User: This site on Chromobox homolog 1 from Paramuricea clavata mixes leucines and lysines on its strands with acidic loops nearby. How does a nanobody cover the greasy parts while accommodating both kinds of charge?

Target: MNPANGQEVDQVSGFERGLEAEKILGATEVDNEIHFLVKWKGSDDADLVLAKECNTKCPQTVIKFYEDRVTWIQKNEDDGDKDEE

Starting nanobody: QVQLQESGGGLEQAGDSLRLSCAASGLTSSSYNYGWFRQAPGKEREFVAYIIPSEGVTYYTNSVKGRFTISRDNAKNTVYLQMNSLKPEDTAVYYCARNRDVGGPLKAEKYDYWGQGTQVTVSS

Expert: At the start, binder Ile52, Val57 and Tyr59 in CDR2 and Leu106 in CDR3 cover target Leu25, Leu37 and Leu48, while binder Glu55 pairs with target Lys23 and Lys39. Numbering is sequential, not an antibody scheme. All structures and binding effects here come from computation, not measurement.

User: Is the P105R variant a stronger binder?

Expert: No, it's predicted to be weaker. Binder Pro105 has no steady target contact, and with arginine there the complex cannot be placed reliably, so the contacts don't explain the loss.

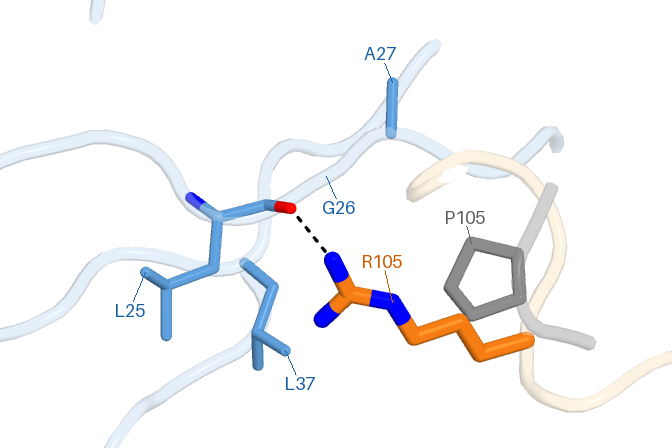
P105R near target Leu25, Gly26, Ala27 and Leu37, with the old side chain gray, the new one orange and target residues blue. Only one of the repeated predictions is pictured each time, with dashes for its possible hydrogen bonds; a bond that most other predictions lack is treated as absent in the text.

User: Would ordering E55H give me a better binder?

Expert: No, a worse one is expected. Binder Glu55 forms salt bridges with target Lys23 and Lys39 and rests against Leu25. Histidine leaves the binding arrangement uncertain, plausibly because it lacks the negative charge.

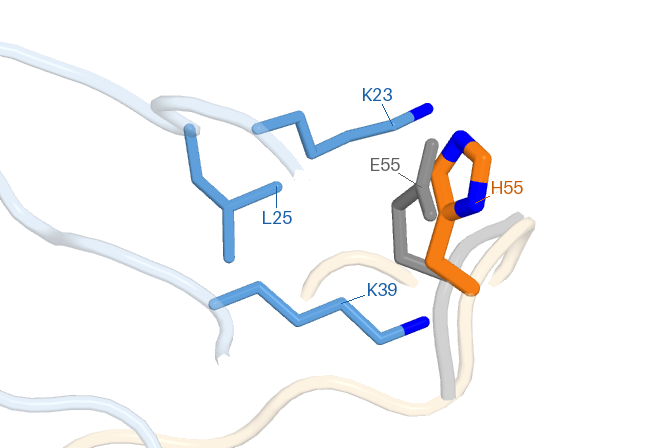
E55H laid onto the earlier pose, beside target Lys23, Leu25 and Lys39.

User: How does V102T/P105L/K107R look for binding?

Expert: Promising: predicted binding improves greatly, making this the best design so far. Unlike the proline, binder Leu105 packs against target Thr28 and Leu37. Binder Thr102 meets target Leu25, where valine only grazed Gly26 and Ala27, and binder Gly103 gains a backbone hydrogen bond to target Thr28. Binder Arg107 loses the lysine's faint contacts. Added nonpolar packing may help, but this trial cannot separate the three changes.

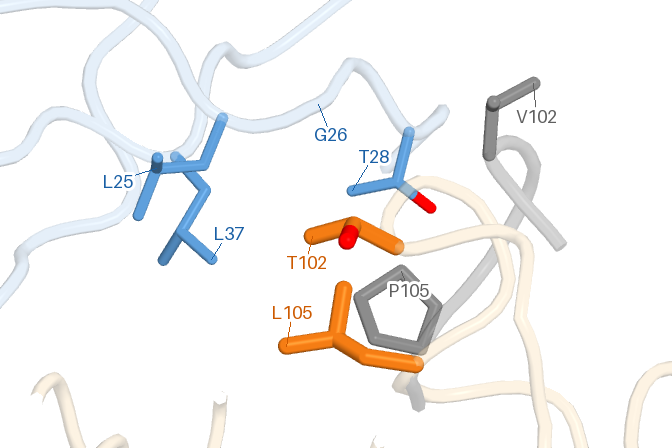
V102T and P105L by target Leu25, Gly26, Thr28 and Leu37, with the old binder laid onto the new pose.

User: Building on that, is E55M/V57D/L106G stronger?

Expert: No, it's modelled as far weaker, with no dependable pose. It removes the charge facing target Lys23 and Lys39, puts an acid where valine touched target Leu25, and deletes the side chain covering target Leu48. Any of these could hurt.

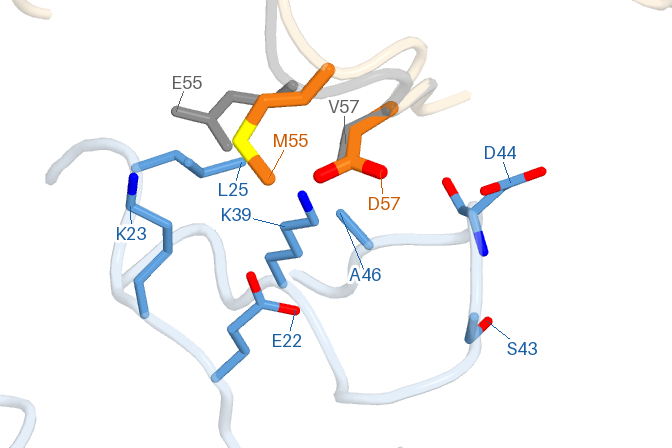
E55M and V57D laid onto the earlier pose, near target Lys23, Leu25, Lys39 and Ala46.

User: Would I52A give me a better binder than I have now?

Expert: No, the prediction is worse. Binder Ile52 lies against target Leu25, whereas alanine contacts target Thr28 in a different pose. The larger side chain may help seat CDR2.

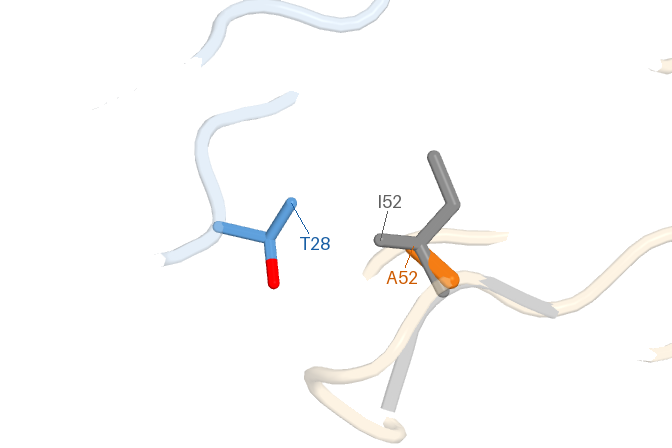
I52A and target Thr28, with the old binder laid onto the new pose.

User: How does L106H look?

Expert: Poor; computed binding deteriorates sharply. Binder Leu106 sits against target Leu48, and histidine yields no trustworthy pose. A polar ring probably fits this leucine pairing badly.

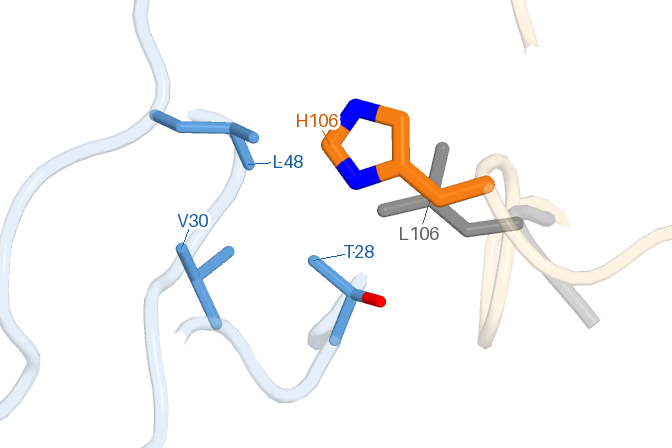
L106H with target Thr28, Val30 and Leu48.

User: Is G56D a stronger binder?

Expert: No, it's predicted to be much weaker. Binder Gly56 just brushes target Asp44, and aspartate finds no steady partner. The pose shifts: CDR3 gains contacts with target Ala27 and Thr28, but binder Thr58 loses its backbone hydrogen bonds to target Asp44 and Ala46. Repulsion from the acidic loop, or loss of glycine's flexibility, could be responsible.

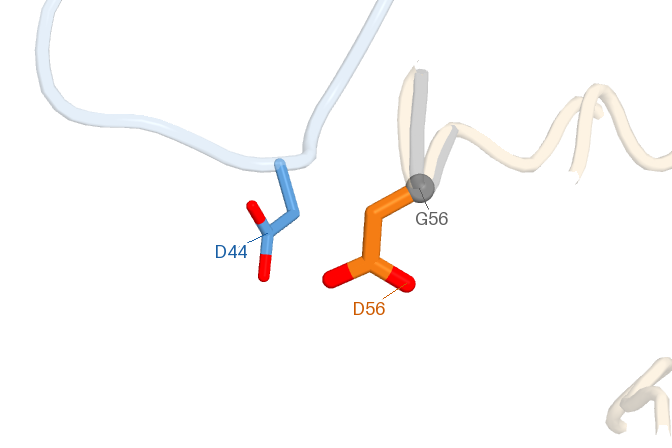
G56D and target Asp44, with the old binder laid onto the new pose.

User: Would ordering T58I/Y59F/L106I get me something better?

Expert: No, it's expected to bind worse. Binder Ile58 loses those same backbone bonds, Phe59 keeps tyrosine's contacts with target Leu37 and Leu48 but not Asp47, and binder Ile106 meets target Thr28 instead of Leu48. No single change can be blamed.

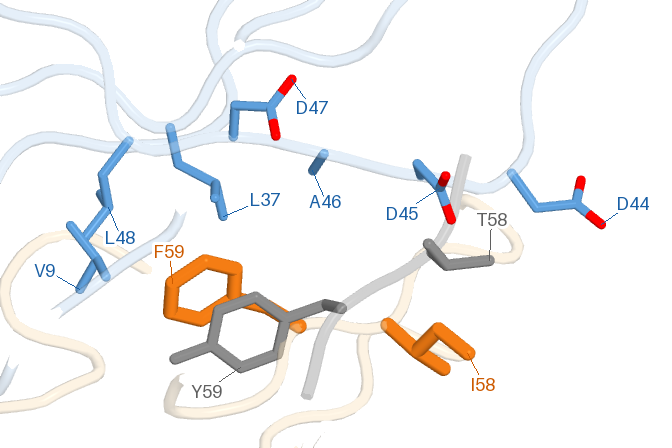
Y59F and T58I among target Leu37, Asp44, Ala46, Asp47 and Leu48.

User: How does L106F look for binding?

Expert: Poor; modelled binding falls steeply. Leucine's contact with target Leu48 gives way to an unresolved pose. Phenylalanine is also hydrophobic, so size and shape seem to matter here.

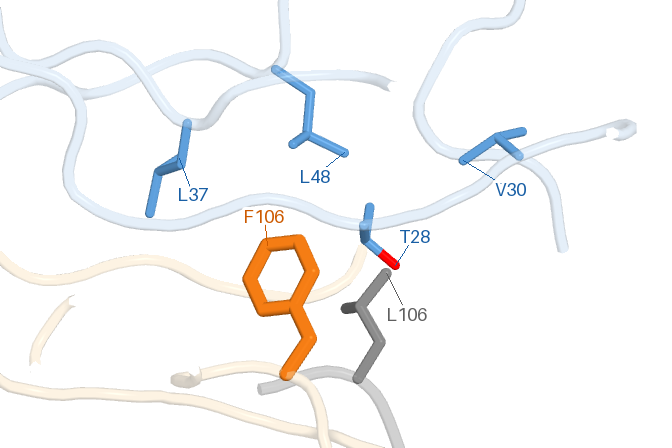
L106F with target Thr28, Val30, Leu37 and Leu48.

User: Is the E55V variant stronger?

Expert: No, it's computed to be weaker. Valine only skims target Leu25 and Lys39, and both of glutamate's salt bridges disappear. Like E55H, this suggests the charge matters.

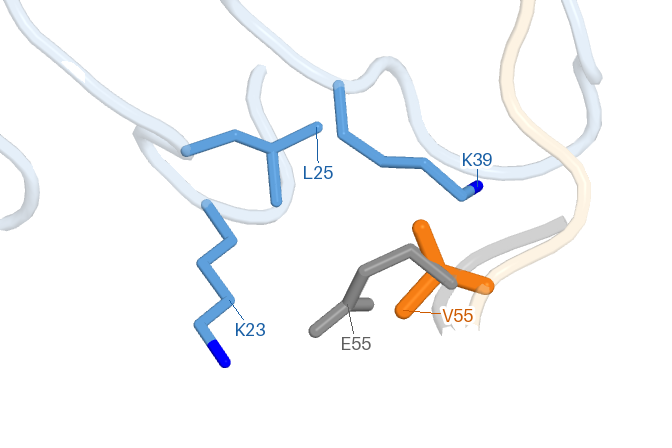
E55V beside target Lys23, Leu25 and Lys39.

User: Would L105S give me a better binder?

Expert: No, a far worse one is predicted. Binder Leu105 covers target Thr28 and Leu37, while the serine variant has no reliable placement. Serine is probably too small and polar for that surface.

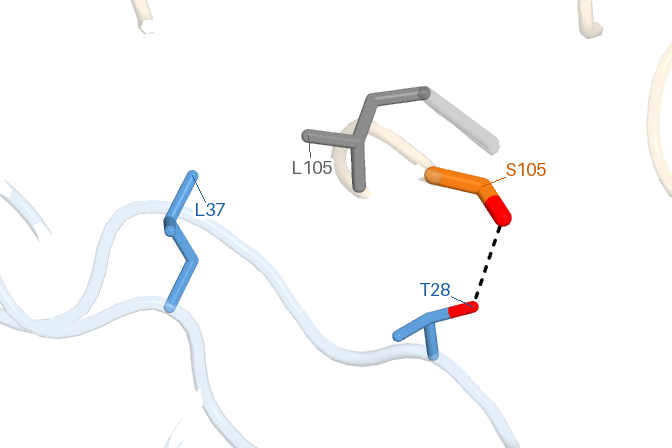
L105S beside target Thr28 and Leu37.

User: How does E55A/G56A/Y59H look?

Expert: Poor; expected binding drops greatly, and the pose is uncertain. The changes remove the acid paired with the target lysines, add a methyl near target Asp44, and replace the tyrosine spanning target Leu37, Asp47 and Leu48. Their separate costs are unknown.

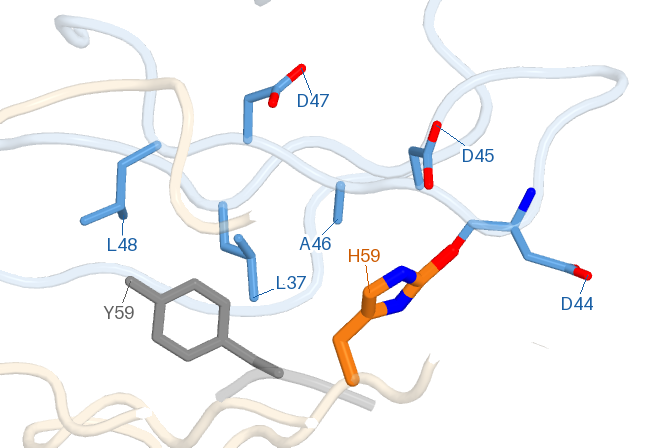
Y59H near target Leu37, Ala46, Asp47 and Leu48.

User: Is T102V a stronger binder?

Expert: Yes, it's predicted to be stronger, and becomes the best design so far. Threonine touches target Leu25, while the restored valine also reaches Gly26 and Leu37. A methyl in place of a hydroxyl likely suits this greasy patch, so the earlier triple change apparently succeeds despite V102T.

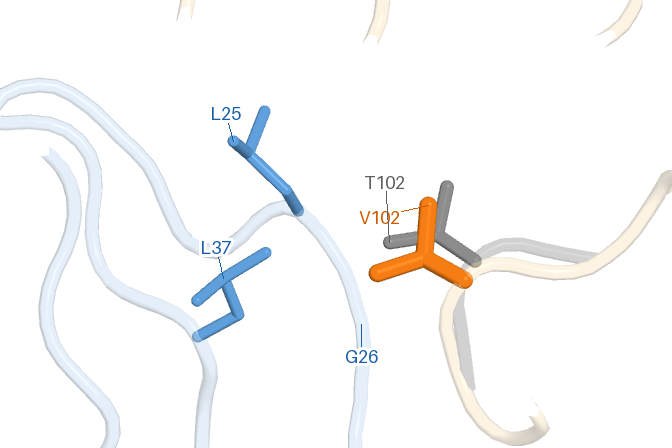
T102V with target Leu25, Gly26 and Leu37.

User: Would adding T58R give me a better binder?

Expert: Yes, a better one is expected, and it is now the best design so far. Arginine keeps threonine's backbone hydrogen bonds with target Asp44 and Ala46 and adds salt bridges to Asp44 and Asp45. Its positive charge appears to complement the acidic loop.

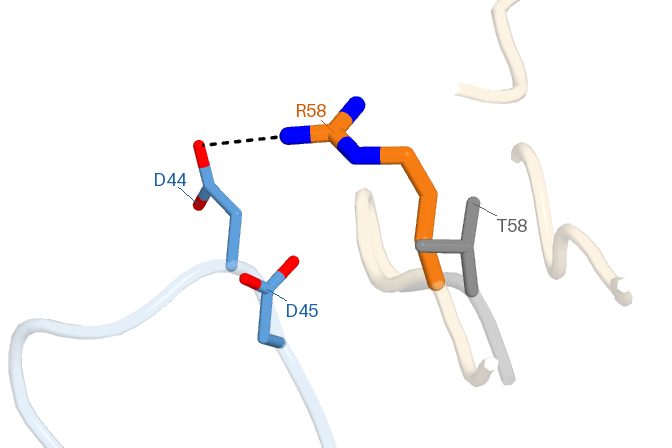
T58R beside target Asp44 and Asp45.

User: How does L106F look on this background?

Expert: Poor; predicted binding deteriorates. Binder Leu106 now contacts target Glu8 and Leu48, whereas phenylalanine contacts Thr28 and Leu48. Binder Leu105 also comes off target Leu37, suggesting that the ring disturbs its neighbour.

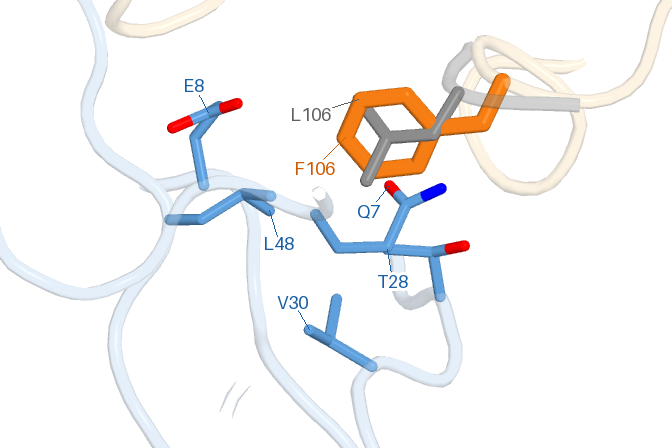
L106F among target Gln7, Glu8, Thr28, Val30 and Leu48.

User: Is L105A stronger?

Expert: No, it's modelled as weaker. Alanine keeps neither of leucine's contacts with target Thr28 and Leu37. The position seems to need reach as well as nonpolar character.

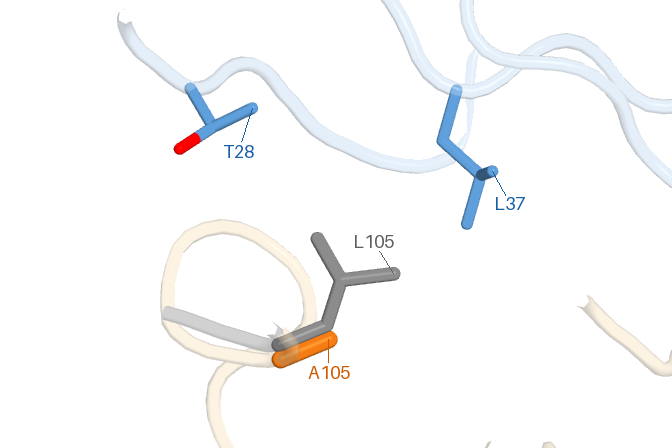
L105A beside target Thr28 and Leu37.

User: Would ordering L106N give me a better binder?

Expert: No, a worse one is predicted. Asparagine hydrogen-bonds to target Thr28 but gives up leucine's packing against Glu8 and Leu48, and binder Leu105 loses contact with target Thr28. The new bond apparently doesn't repay the lost packing.

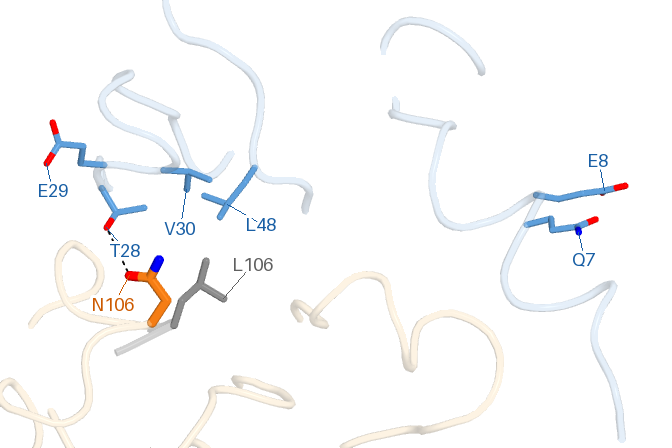
L106N near target Glu8, Thr28, Val30 and Leu48.

User: Which design is best overall?

Expert: The one carrying T58R/P105L/K107R, which has a confidently modelled interface and is predicted to bind far better than the start.

Its sequence: QVQLQESGGGLEQAGDSLRLSCAASGLTSSSYNYGWFRQAPGKEREFVAYIIPSEGVRYYTNSVKGRFTISRDNAKNTVYLQMNSLKPEDTAVYYCARNRDVGGLLRAEKYDYWGQGTQVTVSS

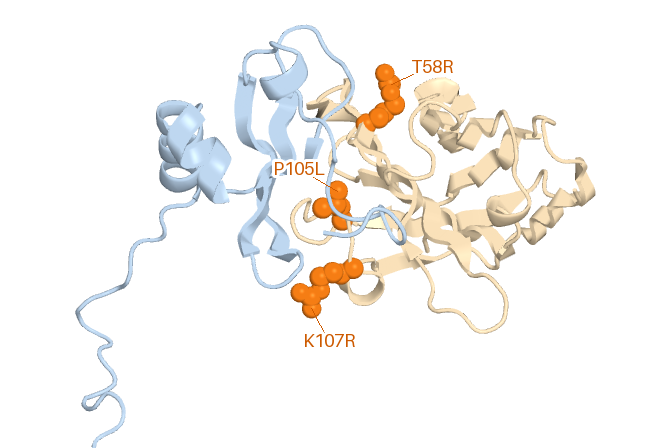
The final complex, with the target pale blue, the binder pale orange and side chains that differ from the start as orange spheres.

User: What does this target want from a binder?

Expert: The predictions favor a fitted hydrophobic centre: binder Ile52 and Val102 on target Leu25, binder Leu105 on target Thr28 and Leu37, and binder Leu106 on target Leu48. Binder Val57 and Tyr59 add packing, though neither is changed alone, and Arg107 has no demonstrated role.

Around that centre, they favor complementary charges: binder Glu55 for target Lys23 and Lys39, and binder Arg58 for target Asp44 and Asp45, with its backbone hydrogen bonds intact. On the binder, they disfavor losing the acid at 55, adding one at 56, shrinking 52 or 105, putting polar side chains at 102, 105 or 106, and replacing Leu106 with a ring.